User: The target is immunity protein 50 of a polymorphic toxin system, from Enterobacterales; the sequence may be one domain of it. The binder is a 64-residue minibinder. These are the starting sequences.
Target: MNIIIDTVVKEYDNVTIDIDGYVPIDIKLVDSKGNPPLYWRVGDGSKSLLELAVLPENGFLSAITLVMMDANSIHKVGNNQVELSCEESGLPIVNLDLWKDSANNDFSQRFIDNFNCDMQVYISEDTILIKIIESDNVNWIHCGGGFYLGLNEEKNITHLLINSLTQVDITNFTESVC
Starting binder: MEKFKKLKKELFEEAKEDGANYEVLMEIWTALRILRDEGEIIATDEEFKKEFFKGVKEVIEENK

Folding the sequences together gives this model.
């Protein structure tokens, strides 16, 4: 159901973030090298869809795409001040067990879907925060550039934070989700 | 790329009839993702995404 982050590869910072008015959010961490990625997809099953791509060879979090978002779940706020006081830094490594057939350790599924999440998006002048699930405590991983991944105590993904965005980026996002 | 654009057009014709229904758009995204990943259509990840979202915008504009 939910994916788990095992650890991070330190000293990694090759993240690109594209908000171009067509794709609402397109984050790339690592290029695929020939084998198709594994995917975790999350949303509410009716209006919102977030897709994470994971490399089957090593569990590297490869890409994140916000495919669809309910405009009514997007909120303008004055500031997205989150406490980033206890963060790790590096490329997240995803636990691959969710996609594996337990009998032979082969991948039996390409897509794992969790469509029970009522995602909410909070936009400030230079940030976008995506809340995937509620969490009392969030442990942040700095994945590179302005991109942060928020985890709960079980190391499930609960939040995405993008900071250091321009006004053009914010405008493009707003136009792509209408 | 010509094969991809023809397939995309055929898939999005149904979406136009259904008024940009989430379930139909989700099915199109999934199908195109699988076909590109398996090599049945030739496009970069960026090209695939751009063409999908252009199709979504066209459906939305036609159903206003």
């Amino acid at each position: 159901m939910n994916i788990i982050i095992d650890t991070v590869v330190k000293e990694y910072d090759n993240v690109t973030i594209d908000i171009d008015g067509y794709v609402p959010i397109d984050i790339k961490l690592v290029d695929s090298k020939g084998n198709p990625p594994l995917y975790w997809r999350v949303g509410d099953g009716s209006k919102s869809l977030l897709e994470l791509a994971v490399l089957p060879e090593n569990g590297f979090l490869s890409a994140i795409t916000l495919v669809m978002m309910d405009a009514n779940s997007i909120h303008k706020v004055g500031n997205n001040q989150v406490e980033l006081s206890c963060e790790e830094s590096g490329l997240p490594i995803v636990n691959l067990d969710l996609w594996k057939d337990s009998a032979n350790n082969d991948f039996s599924q390409r897509f794992i879907d969790n469509f029970n999440c009522d995602m909410q998006v909070y936009i400030s002048e230079d940030t976008i925060l995506i809340k995937i699930i509620e969490s009392d405590n969030v442990n942040w991983i700095h994945c590179g550039g302005g991109f942060y991944l928020g985890l709960n105590e079980e190391k499930n993904i609960t939040h995405l934070l993008i900071n250091s965005l321009t006004q053009v980026d914010i405008t493009n996002f707003t136009e792509s989700v209408c | 790329m010509e094969k991809f654009k023809k397939l995309k057009k055929e898939l999005f014709e149904e979406a136009k009839e259904d008024g940009a229904n989430y379930e139909v758009l989700m099915e199109i995204w999934t199908a195109l993702r699988i076909l590109r990943d398996e090599g049945e259509i030739i496009a970069t990840d960026e090209e695939f995404k751009k063409e999908f979202f252009k199709g979504v915008k066209e459906v939305i504009e036609e159903n206003k």
What does the binding site look like?

Expert: It is mostly strands, with loops at the edges. Greasy target residues (L49, V67, M68, F111, F115) sit among charged ones (D26, K28, R41, E51, R110). The binder lays helices 2 and 3 across them. In helix 2, W29 and R33 reach target E51, I34 packs on F111, and D37 and E38 face Y39 and R110. In helix 3, K49 pairs with D26, while F53 rests on Y22, V23, P24 and V67. Every structure and every binding effect here is computed by a model, not measured in a laboratory.

User: Take the mutant T30I + E46D. What do those residues do beforehand?

Expert: In helix 2, T30 hydrogen-bonds to target R41 and packs on F111. In helix 3, E46 only just comes near K28. The double substitution is expected to help, so both changes enter the baseline. I30 now packs on R41 and F115, and D46 forms a salt bridge with K28, though it also lies close to the like-charged D26. The added greasy surface and the new charge pair probably both suit the site, but their shares can't be separated.

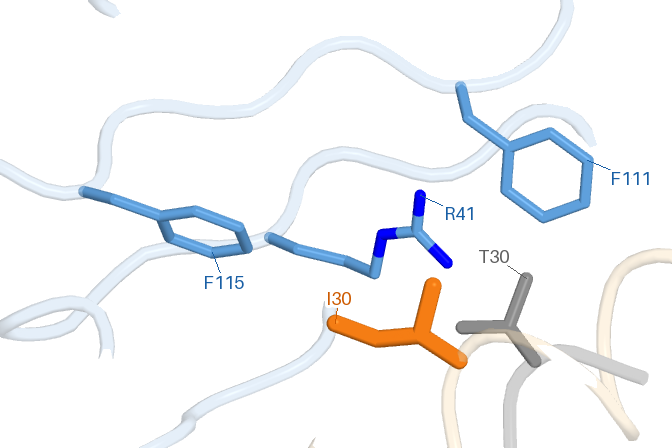
T30I beside target R41, F111 and F115, with the old side chain gray, the new one orange and the target's residues blue. Only one of the repeated predictions is pictured each time, with dashes for its possible hydrogen bonds; the text counts only contacts that most of the models share.

User: Next is Y22N + L25I + I60K, on that baseline.

Expert: Y22 packs on target K47, L25 has only a marginal contact with M68, and I60, in helix 3, packs on C178. Predicted binding is improved, and all three substitutions are carried forward. N22's side chain hydrogen-bonds to the backbone of K47 and packs on K47 and M68. I25 packs on M68, while K60 has no lasting contact. A small polar side chain at 22 seems to fit this strand edge, though the three changes arrive together.

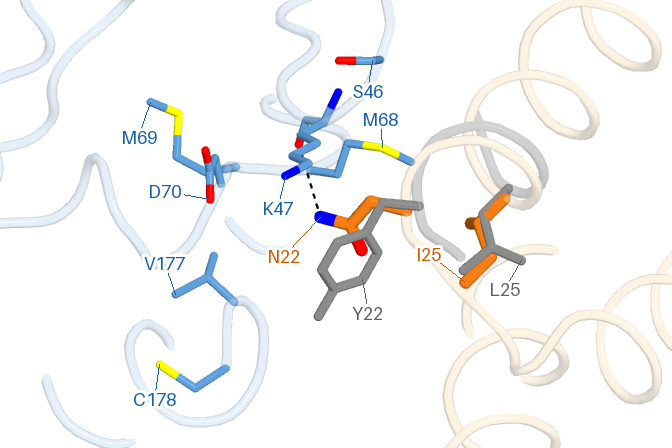
Y22N and L25I near target K47, M68 and M69.

User: What about I34T alone?

Expert: I34 sits in helix 2 and packs on target F111. This mutant scores far below the baseline, which stays as it is. The model can't place T34 with confidence, so there are no new contacts to read. Threonine is smaller and more polar, and probably offers F111 too little greasy surface.

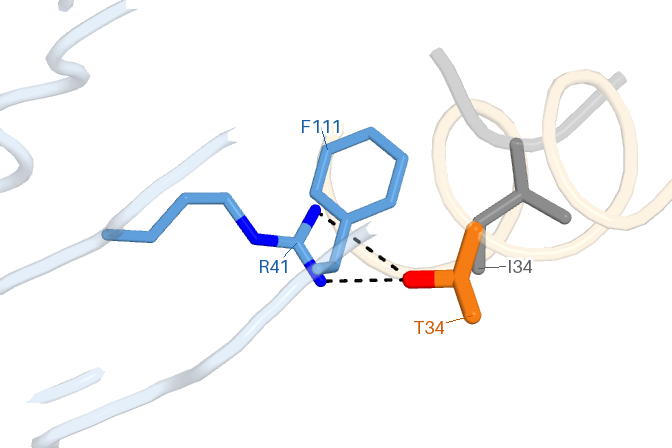
I34T near target R41 and F111.

User: And E23D + K49E?

Expert: E23 bonds backbone to backbone with target S46 and packs on it. K49 makes a salt bridge with D26, and it hydrogen-bonds to and packs on T65. The predicted effect is strongly negative, and neither substitution is kept. D23 preserves both of its contacts. E49 now lies near D26 with the same charge, although it gains a salt bridge with K28. Repulsion from D26 is the likelier problem, but this pair alone can't prove it.

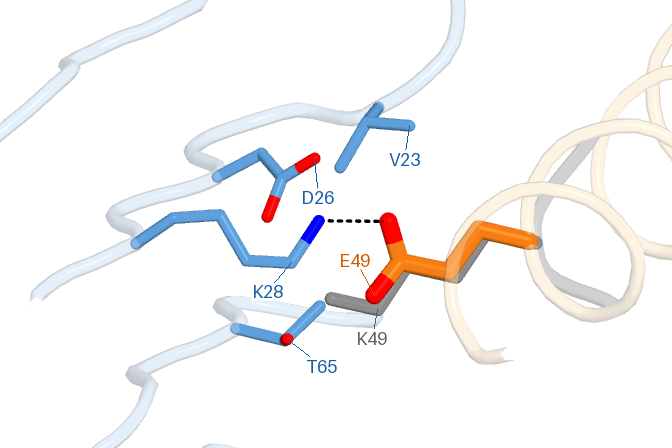
K49E near target D26, K28 and T65.

User: How does R33L fare?

Expert: R33 forms a salt bridge with target E51 and packs on Y39, E51 and F111. Losing it is expected to reduce affinity severely, so the baseline keeps R33. L33 has only a faint contact with E51, and K57 also drops its hydrogen bond to the backbone of G21. Leucine carries no charge to answer E51, which probably accounts for much of the loss.

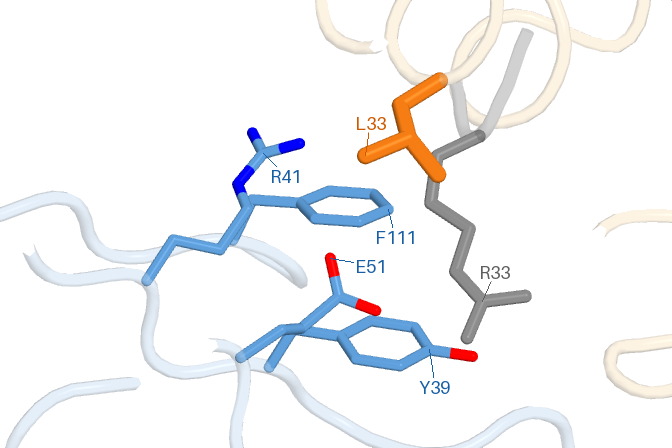
R33L near target Y39, E51 and F111.

User: Now E23D + I30A + F53Y.

Expert: E23 holds target S46 as before, I30 packs on R41 and F115, and F53 packs on Y22, V23, P24 and V67. The triple mutant is expected to hurt badly, and the baseline is unchanged. D23 again keeps its contacts. A30 hardly reaches R41, and Y53 still packs on Y22, V23 and P24 while its side chain hydrogen-bonds to the backbone of V67. Alanine's small size may leave a gap at 30, but the cost of each change remains unknown.

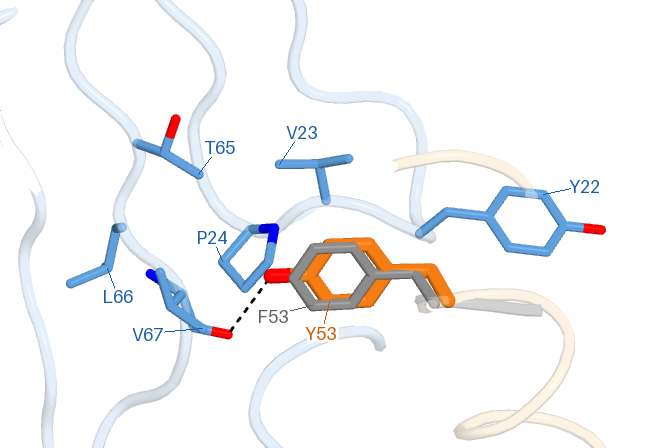
F53Y near target Y22, V23, P24 and V67.

User: What happens with M26L + W29L + F53E?

Expert: M26 packs along target residues G45 to L49 and on M68. W29 packs on L49, E51 and V67 and hydrogen-bonds to E51. F53 covers its patch from Y22 to P24, plus V67. Predicted binding is greatly reduced, and none of the three is adopted. The model has no trustworthy position for any of the new side chains. Leucine can't replace tryptophan's hydrogen bond, and glutamate puts a charge where a greasy ring was; either could contribute.

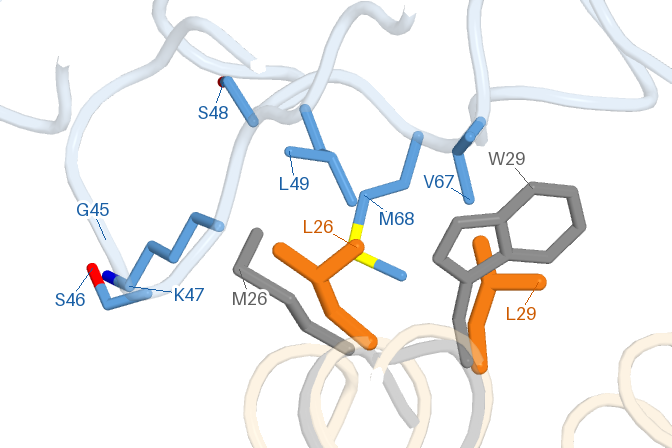
M26L and W29L, laid onto the earlier design's pose, near target L49, V67 and M68.

User: And E23K + R33Q + K49G?

Expert: E23 contacts target S46, R33 pairs with E51, and K49 pairs with D26. This mutant falls far below the baseline, which stands. K23 keeps the S46 contacts, most of which run through the backbone. Q33 still hydrogen-bonds to E51 and packs on F111, but has no charge to offer. G49 loses D26 and T65, and D46 loses its salt bridge with K28. Giving up positive charge opposite both E51 and D26 is a plausible cause, with the shares unresolved.

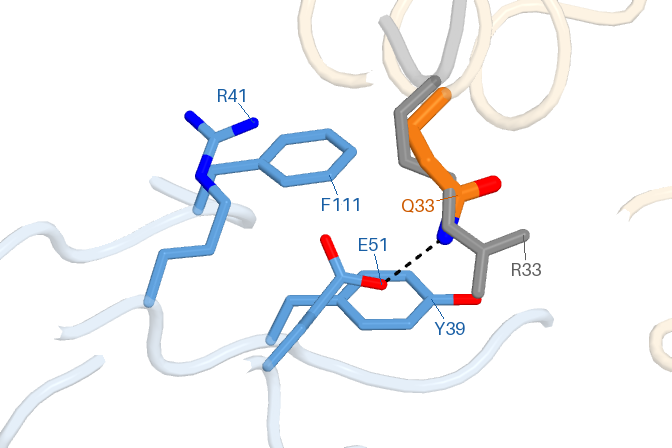
R33Q near target Y39, E51 and F111.

User: Consider W29I + K49N.

Expert: W29 packs on target L49, E51 and V67 and hydrogen-bonds to E51, while K49 holds D26 and T65. The effect is predicted to be strongly negative, so both original residues remain. Neither I29 nor N49 has a reliable modelled position. Isoleucine lacks tryptophan's breadth and polar group, and asparagine lacks lysine's charge, so both may matter.

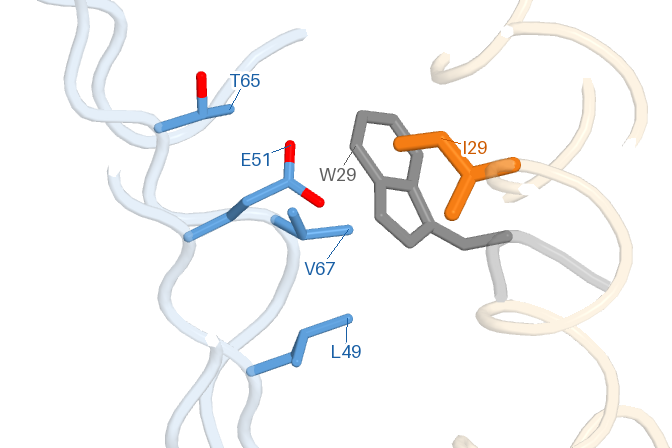
W29I near target L49, E51, T65 and V67.

User: What does F53T do by itself?

Expert: F53 packs on target Y22, V23, P24 and V67. The substitution is expected to weaken binding greatly, and F53 stays. T53's side chain hydrogen-bonds to the backbone of Y22 and packs there, but it leaves V23, P24 and V67. K57 also loses its bond to the backbone of G21. One hydrogen bond probably can't repay the lost aromatic surface.

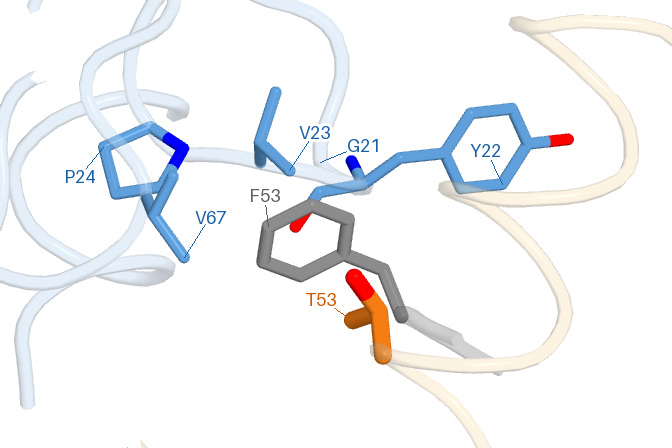
F53T near target Y22, V23, P24 and V67.

User: Then N22R + D46P + F53L.

Expert: N22 bonds to the backbone of target K47, D46 pairs with K28, and F53 fills its greasy patch. The mutant scores far lower than the baseline, which is retained. The whole pose shifts. R22 keeps its K47 and M68 contacts, but P46 and L53 have no steady ones, E23 leaves S46, and I25 leaves M68. K8 gains salt bridges with D20 and D26. With the binder moved, the result can't be pinned on one residue.

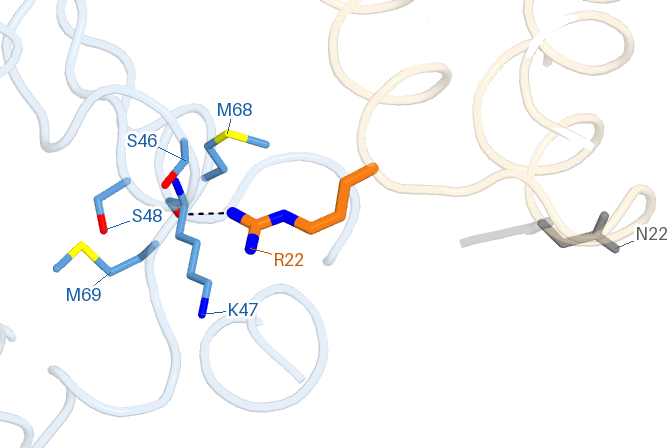
N22R near target K47 and M68, with the old binder laid onto the new pose.

User: How about I30M + D46E + F53W?

Expert: I30 packs on target R41 and F115, D46 pairs with K28 near D26, and F53 packs on Y22, V23, P24 and V67. Affinity is expected to drop sharply, and no change is carried forward. Yet M30 adds L49 to its contacts, E46 keeps the K28 salt bridge, and W53 keeps all four partners while its side chain bonds to the backbone of Y22. R33 loses its packing on E51, and K57 its bond to G21. These modest losses don't explain so large a fall.

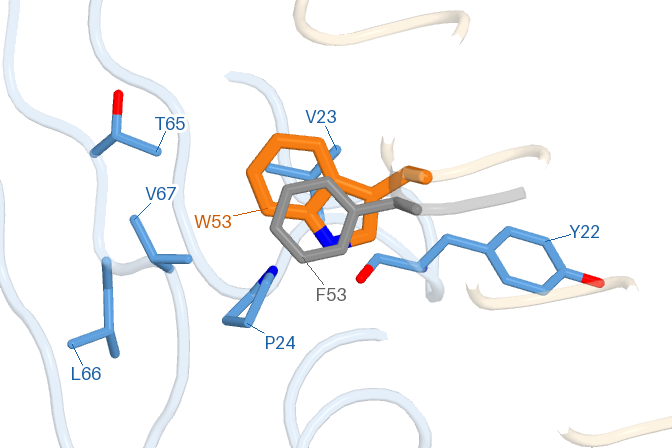
F53W near target Y22, V23, P24 and V67.

User: Does R33Y behave differently from the other changes at 33?

Expert: R33 has the salt bridge with target E51 and packs on Y39, E51 and F111. Here too, predicted binding is much reduced, and arginine stays. Y33 packs on the same three residues and hydrogen-bonds to Y39 and E51. What it lacks is the positive charge, which leucine and glutamine lack too, so charge opposite E51 is the likeliest need.

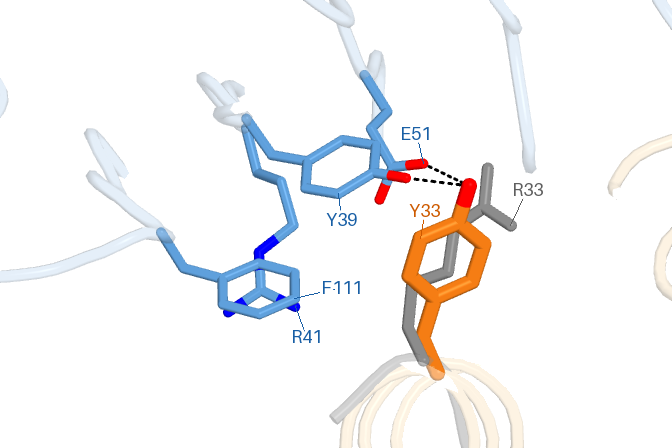
R33Y near target Y39, E51 and F111.

User: And N22R without companions?

Expert: N22's side chain bonds to the backbone of target K47 and packs on K47 and M68. On its own, the substitution is expected to hurt greatly, so N22 remains in the baseline. R22 still packs on both residues, but its hydrogen bonds move to the backbones of M69 and V177, and I25 loses M68. Arginine's bulk and its positive charge beside K47 may both be unwelcome.

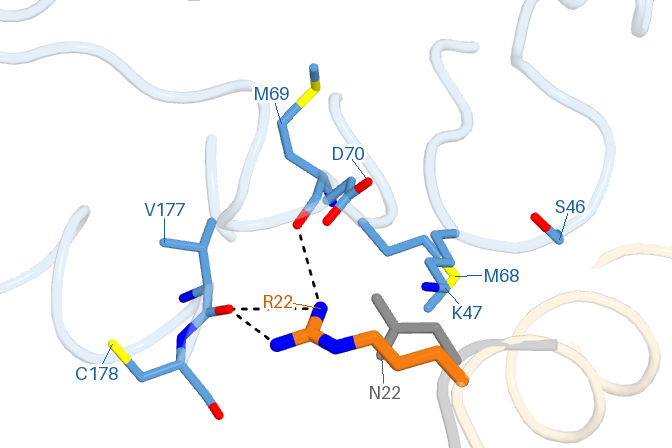
N22R near target K47, M68, M69 and V177.

User: Next, M26F + D37S + K49Y.

Expert: M26 packs on target residues G45 to L49 and on M68. D37 makes a salt bridge with R110 and packs on R110 and F111, and K49 pairs with D26. The combined effect is predicted to be strongly negative, and the baseline holds. F26 keeps G45, S46, L49 and M68 and adds F115. S37 retains only F111, while Y49 still packs on D26 and T65 and hydrogen-bonds to T65. Two salt bridges vanish, a likely cost, though no single change can be blamed.

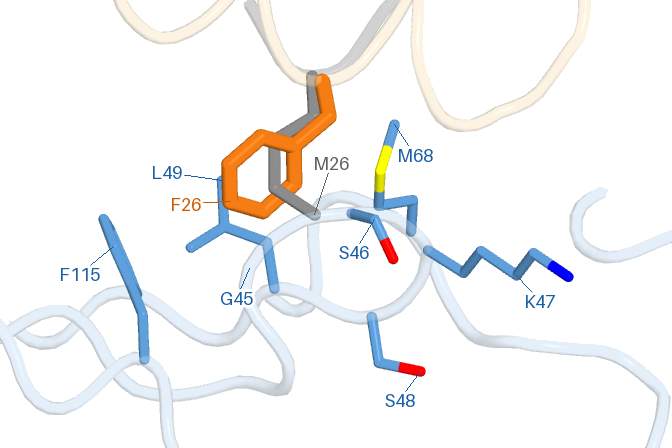
M26F near target S46, L49, M68 and F115.

User: What about M26I alone?

Expert: M26 has that same broad contact with target residues G45 to L49 and M68. This mutant scores above the baseline, so I26 joins it. Isoleucine packs on K47, S48, L49 and M68, giving up G45 and S46. It remains greasy where L49 and M68 are, but the contacts don't show why fewer of them should be better.

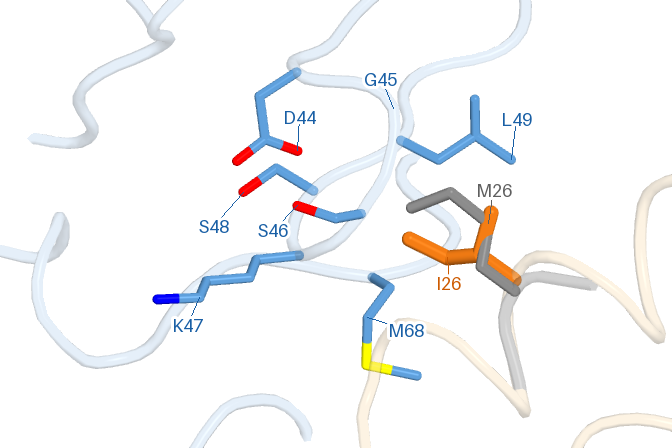
M26I near target K47, S48, L49 and M68.

User: And E13D + E14L + I42E, on the updated baseline?

Expert: E13 and E14 are in helix 1 and I42 is in a loop; none has a steady contact with the target. Predicted binding is essentially unchanged, and the substitutions are not carried forward. The new residues don't touch the target either, which probably explains the small effect.

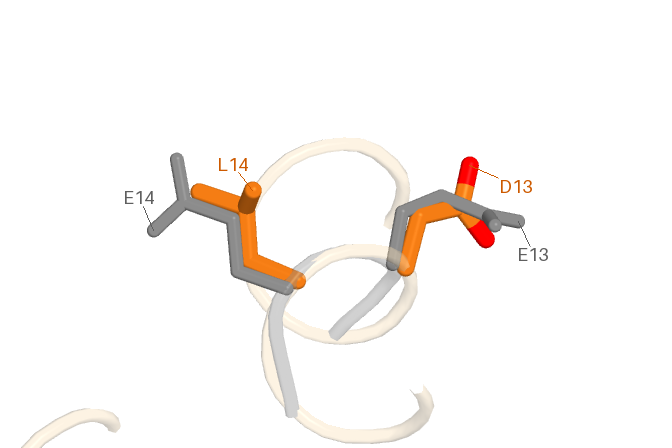
E13D and E14L, with no target residue close enough to be drawn.

User: Finally for position 34, I34T + E62A?

Expert: I34 packs on target F111, and E62 has no steady contact. The pair is expected to reduce affinity drastically, leaving the baseline as it was. The binder adopts a different pose, with T34 on P37 instead of F111 and A62 touching nothing. The loss of greasy contact with F111 is again a reasonable suspect, in line with I34T alone.

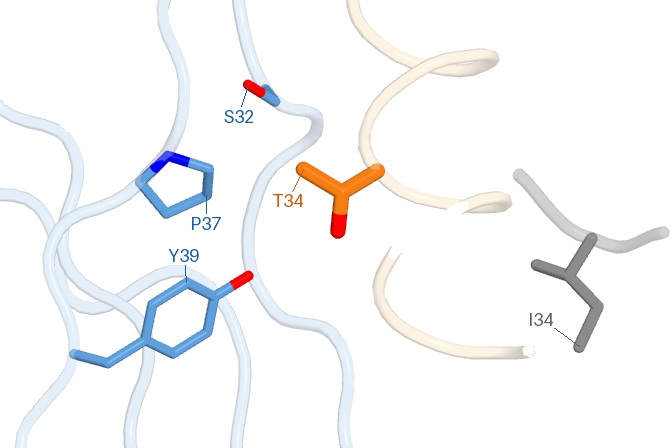
I34T near target P37 and Y39, with the old binder laid onto the new pose.

User: Which design is the best overall?

Expert: It is the baseline with M26I, which also carries Y22N, L25I, T30I, E46D and I60K. It is predicted to bind far better than the starting design, though whether it really binds is unknown.
Best design: MEKFKKLKKELFEEAKEDGANNEVIIEIWIALRILRDEGEIIATDDEFKKEFFKGVKEVKEENK

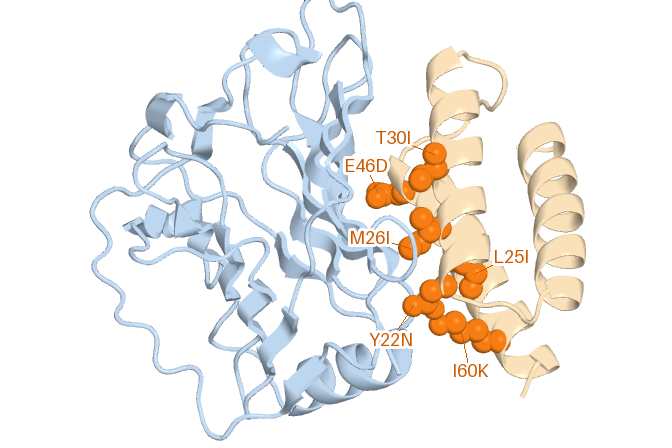
The whole final complex, with the target pale blue, the binder pale orange and the side chains that differ from the start as orange spheres.

User: So what does this target want from a binder?

Expert: The predictions favor a greasy helix 2 face framed by well-placed charges. I34 should stay greasy against target F111, since threonine fails there alone and in company. Isoleucine is also favored at 26, over L49 and M68, and it sits in the best design at 25 and 30. R33 needs its positive charge for E51: leucine and tyrosine fail alone, and glutamine fails in a group. At 22, small, polar asparagine is favored over arginine.

In helix 3, F53 should keep its aromatic ring over Y22, V23, P24 and V67. Threonine fails there alone, and even tyrosine and tryptophan appear only in losing combinations. K49 probably needs its positive charge near D26, W29 its broad ring and its bond to E51, and D37 its negative charge for R110, but these three were changed only alongside other residues. D46 pairs with K28, yet its own value is unsettled.

Position 23 contacts S46 largely through its backbone, so its side chain looks less critical, though it too was never changed alone. Avoid stripping charge from the salt bridges, shrinking the greasy contacts, or assuming that more contacts mean stronger predicted binding. Changes far from the interface, as at 13, 14 and 42, are expected to matter little.